Side-chain changes in a nanobody and their predicted effects on binding

The target was the gamma-butyrobetaine hydroxylase-like N-terminal domain-containing protein.

Target sequence: MSQNFGSQHCPEEIKVKKAERRLDIRFEDGAEFQIPAELLRVESPSAEVQGHGPGEKTLVAGRSHVGIIAVEPVGNYAVKIVFDDLHDSGIYTWDCLYWLGASQDQIWREYEAALAAAGLSRHPNATSTQAAAPKQSGCGCGSGGKGGCG

Starting nanobody, numbered sequentially along the chain: QVQLVESGGGLVQPGGSLRLSCAASGFNIEKYRMNWVRQPPGKGLEWVSGILSKVPLITYADSVEGRFTIIRDNDKKMVYLQMTSLKTEDTAVYYCAKDERPGRLYVGGEGEYDSEGQGTQVTVSS

Folding the sequences together gives this model.
């Protein structure tokens, strides 16, 4: 049996939905989430997106059509996701995926507000004014919870 | 030796359902991506679905998404393909396949498949 200090949420099934460009996850607690590839991409727990400390997060725009090419297990605690814009440096722990799924309405509202304030768009090829630096807290997909679910 | 034995095929009408079974022996099924591939009449092999064991990652070909479900039972050394809403274009010989690359689930079904069973015929016809 795993110890109580590992992952708080353990997946039962992870489906990659290519045509819908999303990741569907059912967790052992009965929670089910459909997480768009766009959300996974713009909230990637990578240094490219999150930076090296609080307040360094990059506002990623123009990704409304991004898809998933591949998913790679990292130990028994996470997956790495390869997107069709070639971003592949985010490692998504089970707890990160759970947080993204459970909080996606609020994350989405904040993301769209940040884009509007910056004059940017979710859509590639949209004409928009480049604007300086959004200020956001880091996401809940930190590096904690390395204990596996298996 | 590696053996994969498919069963459960048959003749069904469009819109029908069928469940295919694959009995595996001679290897540790838990360590490999397991797949269903199919061969329509007069055509080459098409990948249908794949499933990893260590992390429960699943993907499907676009043509079957939402209609087919791949299931793995490591204790019984079985892989299943639950098919629903069958269409005439699903007519094919279906094979269970072990992939020599166990680490990454490519969404497009890329891999090297060793489909060495006899397969099981599925015919969807009115």
């Amino acid at each position: 049996m795993s110890q109580n200090f590992g992952s708080q949420h353990c997946p039962e099934e992870i489906k990659v939905k290519k045509a819908e460009r999303r990741l569907d996850i059912r967790f052992e607690d009965g929670a089910e989430f459909q997480i768009p590839a766009e959300l996974l991409r713009v909230e990637s727990p990578s240094a490219e997106v999150q930076g090296h400390g609080p307040g360094e997060k990059t506002l990623v725009a123009g990704r409304s059509h991004v898809g998933i090419i591949a998913v790679e297990p990292v130990g028994n605690y996470a997956v790495k996701i390869v997107f069709d814009d070639l971003h592949d440096s985010g490692i998504y722990t089970w707890d990160c995926l759970y947080w993204l799924g459970a909080s996606q309405d609020q994350i989405w509202r904040e993301y769209e507000a940040a884009l509007a304030a910056a004059g940017l768009s979710r859509h590639p090829n949209a004409t928009s004014t480049q604007a300086a630096a959004p200020k956001q807290s880091g996401c809940g997909c930190g590096s904690g919870g390395k204990g596996g679910c298996g | 030796q590696v053996q994969l034995v498919e069963s459960g095929g048959g003749l069904v009408q469009p819109g029908g359902s069928l469940r295919l079974s694959c009995a595996a022996s001679g290897f540790n099924i838990e360590k490999y991506r397991m797949n269903w591939v199919r061969q329509p009449p007069g055509k080459g092999l098409e990948w249908v679905s794949g499933i990893l064991s260590k992390v429960p990652l699943i993907t499907y070909a676009d043509s079957v998404e939402g209609r087919f479900t791949i299931i793995r039972d490591n204790d019984k050394k079985m892989v299943y393909l639950q098919m629903t809403s069958l269409k005439t274009e699903d007519t094919a010989v279906y094979y269970c396949a072990k992939d020599e690359r166990p680490g990454r689930l490519y969404v497009g079904g890329e891999g090297e498949y060793d489909s060495e069973g006899q397969g099981t015929q599925v015919t969807v016809s009115s």

All structures and outcomes were computed rather than measured, with each change judged from the predicted interface.

Trial 1 changed the binder by Leu57Thr, which was flagged for a large predicted loss of affinity. Leu57 had rested against the target's Ile14 and Val71, two hydrophobic strand residues. The variant could not be placed reliably on the target, so its contacts were unknown. Threonine, being shorter and partly polar, probably covered this patch poorly.

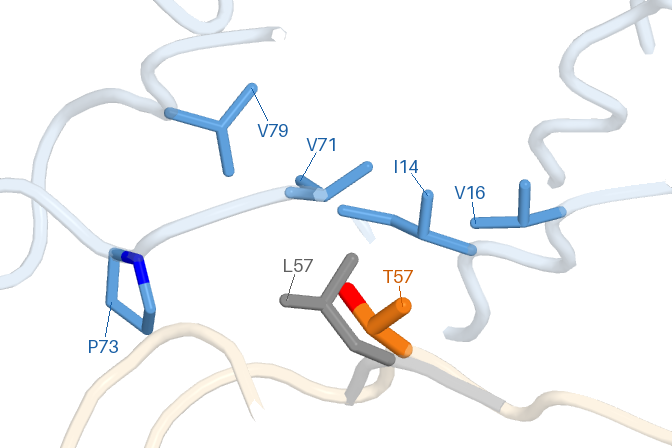
Leu57Thr laid onto the earlier pose near target Ile14 and Val71, with the old side chain gray, the new one orange and target residues blue. Throughout, dashed lines are the polar contacts of just the one model drawn; a bond that most other predictions lack is treated as absent in the text.

In trial 2, the Arg104Asn/Tyr106Leu variant was predicted to bind less tightly than the running best, still the starting design. Both original residues had touched target Ala70, and Arg104 had formed a salt bridge with target Glu72. No dependable pose emerged. Neutral asparagine could not have kept that charge pair, but the effects of the two changes could not be separated.

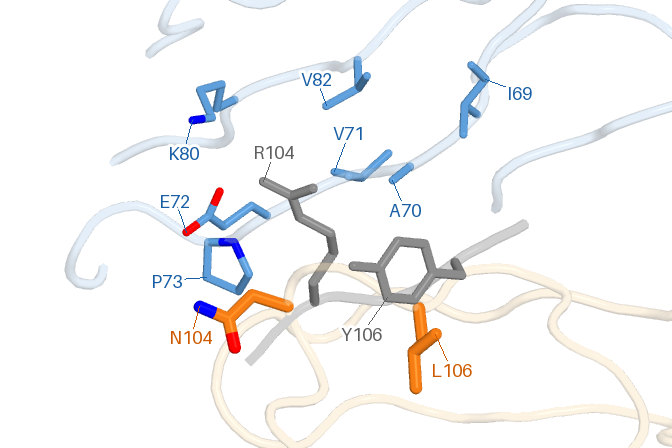
Arg104Asn/Tyr106Leu laid onto the earlier pose, with target Ala70, Glu72 and Lys80.

Trial 3 tested Tyr106Arg alone, and its predicted affinity was classed as compromised. An aromatic ring that had lain against target Ala70 gave way to a flexible, charged side chain. That charge may have been unwelcome beside a small nonpolar residue, although the modelled complex was too uncertain to show it.

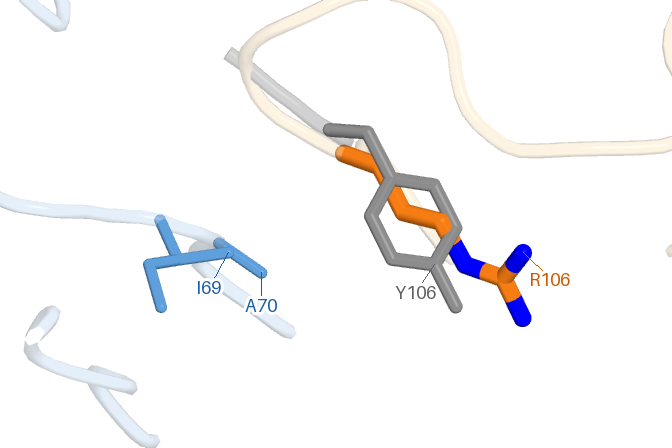
Tyr106Arg beside target Ile69 and Ala70.

Trial 4, Leu57Glu, drew a flag for lower predicted affinity. The new contacts could not be established, but a carboxylate against target Ile14 and Val71 would presumably give up water without gaining a partner. The contacts did not explain why glutamate cost less than threonine.

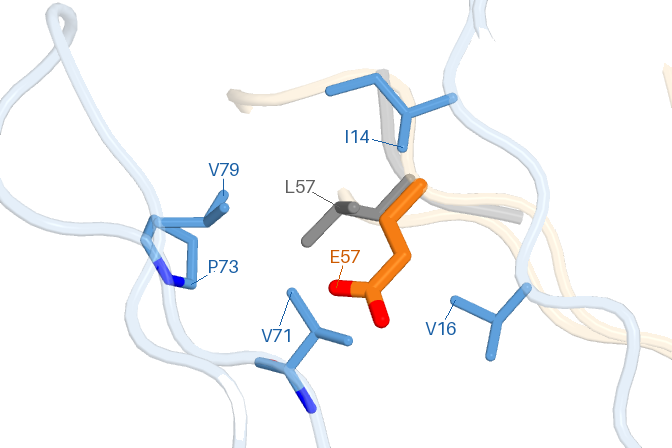
Leu57Glu superimposed on the earlier pose, near target Ile14, Val16 and Val71.

In trial 5, the Val55Asn/Tyr106Met variant was expected to bind more weakly than the running best. Val55 had nestled against target Pro73 and Trp94, and Tyr106 against target Ala70. The variant's placement was unresolved. A polar amide may have suited the proline and tryptophan rings less well than valine did, though replacing the tyrosine could also have been responsible.

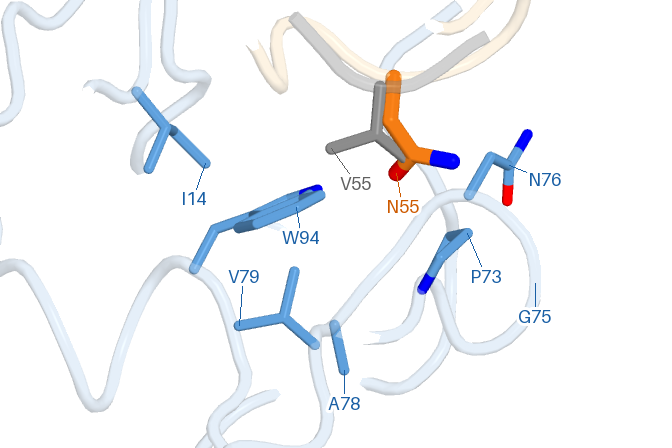
Val55Asn with target Ile14, Pro73 and Trp94.

Trial 6 introduced Gly103Leu, and computed affinity fell. Gly103 had only grazed target Glu72 and Pro73, and no trustworthy arrangement was found for the leucine variant. With so little contact to lose, the likelier causes were crowding or the loss of a loop shape that glycine adopts easily.

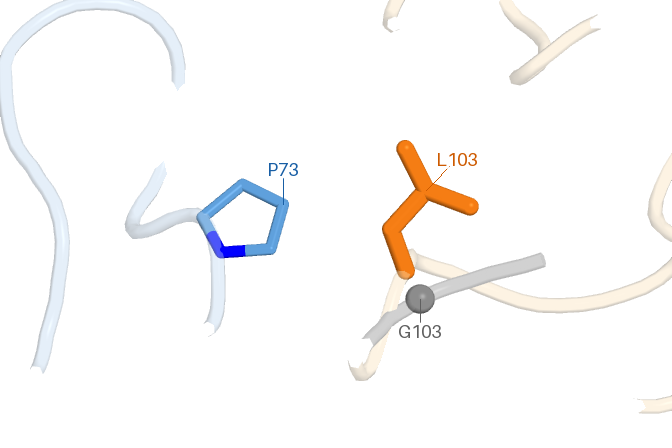
Gly103Leu next to target Pro73.

Trial 7 combined Leu57Asn/Val107Met and was flagged for a steep drop in predicted affinity. Val107 had sat among target Val16, Lys18, Ile68 and Ile69, with a backbone hydrogen bond to Ile69. The variant had no reliable pose. Asparagine again brought polarity to the position facing target Ile14 and Val71, and methionine may have been too long for the valine's site, but neither change was tested alone.

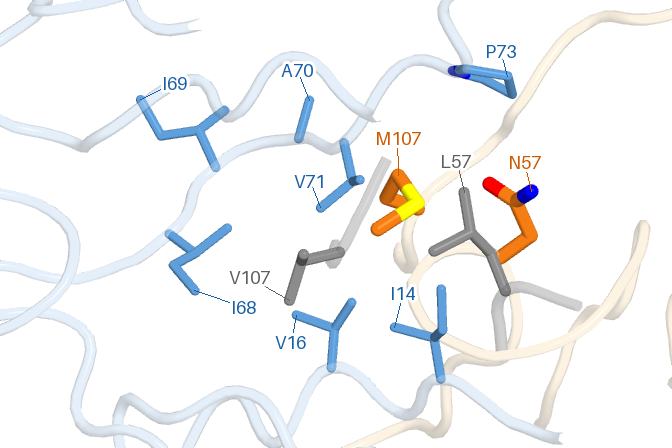
Leu57Asn/Val107Met laid onto the earlier pose, with target Ile14, Val16, Ile68, Ile69 and Val71.

In trial 8, the Arg104Glu variant was predicted to hold the target less tightly than the running best. Arg104 had paired with target Glu72 while lying near the like charge of target Lys80. Reversing the charge could in principle have attracted the lysine, at the price of repelling the glutamate. The pose was uncertain, but the result suggested that the Glu72 pairing mattered more.

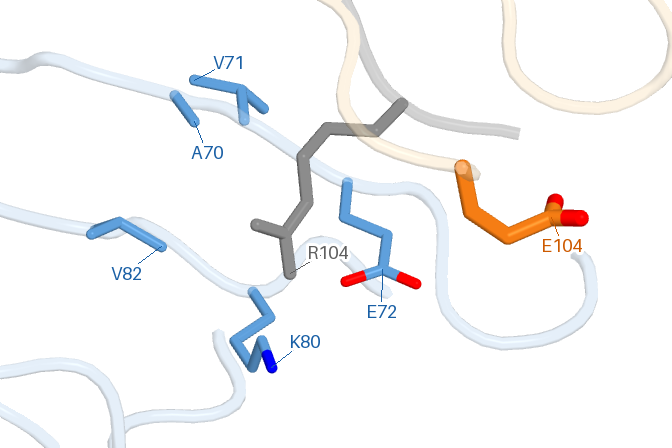
Arg104Glu with target Ala70, Glu72 and Lys80.

Trial 9 tested Leu57Ile, whose predicted affinity was classed as greatly improved, and it became the running best. Isoleucine met the same target residues as leucine, Ile14 and Val71. Nearby, binder Val55 exchanged its contact with target Pro73 for one with Pro11, and binder Pro56 lost touch with target Glu13. Isoleucine branches next to the backbone and favors extended conformations, so it may have steadied the segment pairing with the target's strand. Threonine branches similarly, which suggested that hydrophobic bulk was needed as well.

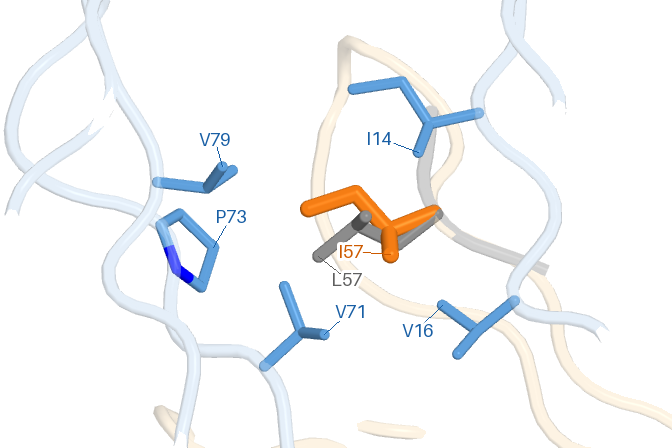
Leu57Ile among target Ile14, Val16, Val71 and Pro73.

Trial 10 added Thr59Ile/Val107Glu to the Ile57 design and was flagged for a large loss of modelled affinity. Both original residues had contacted target Val16, and the variant could not be positioned with confidence. A charge in the largely hydrophobic site of Val107 was a plausible cause, even with target Lys18 nearby, but a cost from Thr59Ile could not be excluded.

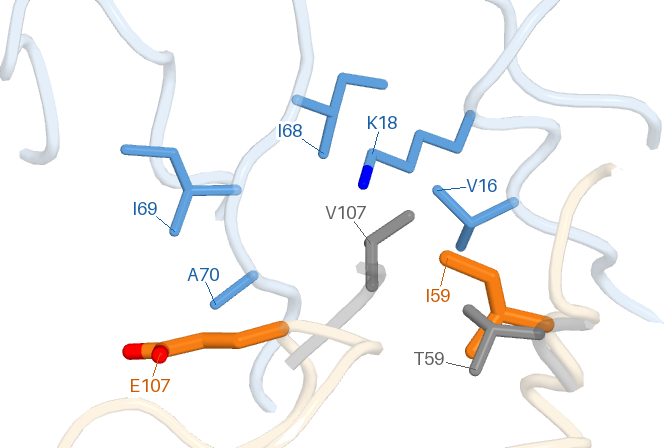
Thr59Ile/Val107Glu superimposed on the earlier pose, with target Val16, Lys18, Ile68 and Ile69.

In trial 11, the Arg101Glu variant was predicted to bind far more tightly than the running best, and the change was carried forward with Ile57. Neither residue at position 101 made a lasting contact with the target. Elsewhere, salt bridges appeared from binder Glu65 to target Lys15 and from binder Glu110 to target Lys18. Binder Val55 also reached target Glu13, while binder Tyr106 left target Ala70. The benefit was presumably indirect, through loop shape or a better charge match with the target's lysines.

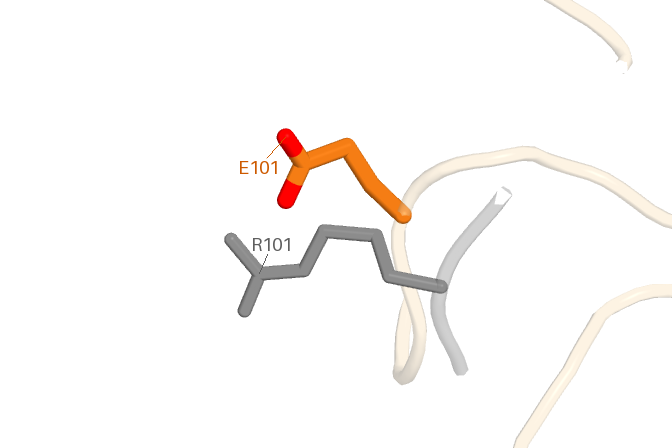
Arg101Glu, with no target residue close enough to be drawn.

Trial 12 tried Leu105Met, for which predicted affinity was essentially unaltered, so leucine stayed. Both residues made a backbone hydrogen bond with target Val71. Methionine also leaned against that valine, but binder Ile57 lost its own contact there. The two shifts may have cancelled, leaving a backbone bond that either side chain could support.

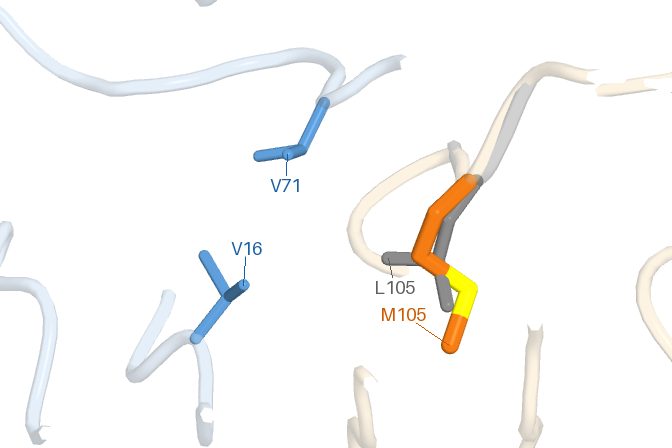
Leu105Met beside target Val16 and Val71.

Trial 13, Ser53Gly/Glu100Ala, was flagged for a predicted gain in affinity, and both changes joined the running best. Ser53 had rested on target Pro73, which glycine only brushed, and position 100 had no stable target contact before or after. The contacts from binder Val55 to target Glu13 and from binder Glu65 to target Lys15 disappeared. These losses did not explain the gain, and neither change could be credited alone.

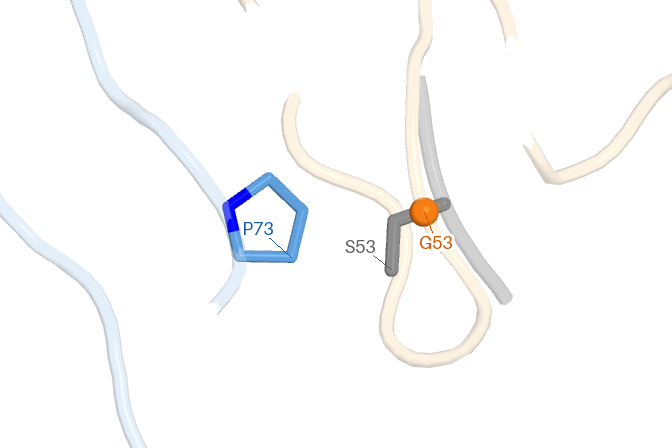
Ser53Gly next to target Pro73.

In trial 14, the Leu52Ala/Gly53Ala variant was expected to bind much less tightly than the running best. Leu52 had lain against target Pro73, whereas both alanines scarcely reached it. Binder Ile57 also lost Pro73, binder Val55 moved from target Pro11 and Ile14 onto that proline, and binder Pro56 picked up target Glu12 and Glu13. Removing the leucine's bulk, restricting the backbone at position 53, or both may have reseated the loop less favorably.

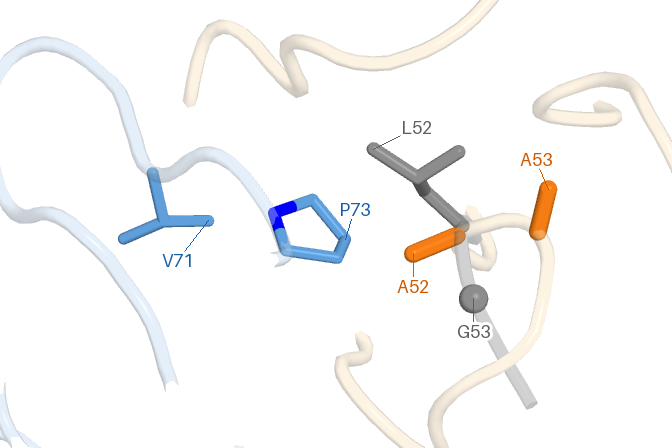
Leu52Ala/Gly53Ala with target Val71 and Pro73.

Trial 15 tested Lys54Tyr/Ile57Ala, and predicted affinity was classed as severely compromised. Lys54 had touched target Gly150 and hydrogen bonded to its backbone, while tyrosine lay on target Pro73 instead. Ile57 had covered target Ile14, Val71 and Pro73, but alanine only skimmed the first two. Binder Leu52 gained target Val71 and Glu72, and binder Val55 again traded Pro11 and Ile14 for Pro73. An underfilled hydrophobic patch would fit the other results at position 57, although the tyrosine's share was unknown.

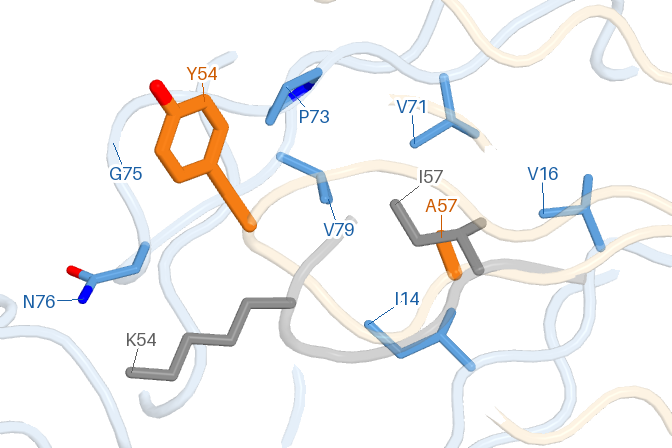
Lys54Tyr/Ile57Ala with target Ile14, Val71 and Pro73.

The best design overall came from trial 13 and carried Ser53Gly/Leu57Ile/Glu100Ala/Arg101Glu. It had a confidently modelled interface and was predicted to bind far better than the start.

Final sequence: QVQLVESGGGLVQPGGSLRLSCAASGFNIEKYRMNWVRQPPGKGLEWVSGILGKVPIITYADSVEGRFTIIRDNDKKMVYLQMTSLKTEDTAVYYCAKDAEPGRLYVGGEGEYDSEGQGTQVTVSS

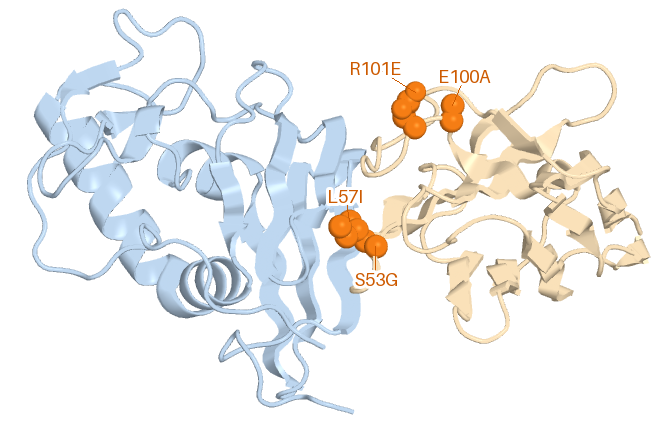
The whole final complex, with the target pale blue, the binder pale orange and the side chains that differ from the start as orange spheres.

The predictions favored a binder that paired its backbone with the target's strands and covered the neighboring nonpolar surface. Binder Pro56 and Ile58 made backbone hydrogen bonds along target Ile14 and Val16, while binder Leu105 and Val107 did so with target Val71 and Ile69. The clearest side-chain preference was for hydrophobic, branched isoleucine at binder position 57, facing target Ile14, Val71 and Pro73. Nonpolar Leu52, Val55 and Val107 also appeared worth keeping in the binder, though that evidence came from paired changes, and position 105 accepted either leucine or methionine.

Around this core, the predictions favored binder Arg104 opposite target Glu72, glutamate over arginine at binder position 101, and Gly53 together with Ala100. The salt bridge from binder Glu65 to target Lys17 persisted but was never tested. The binder changes they weighed against were polar or charged residues at 57, charge reversal at 104, leucine in place of Gly103 and arginine at 106, along with, less certainly, small side chains at 52 or 57 and a charge at 107.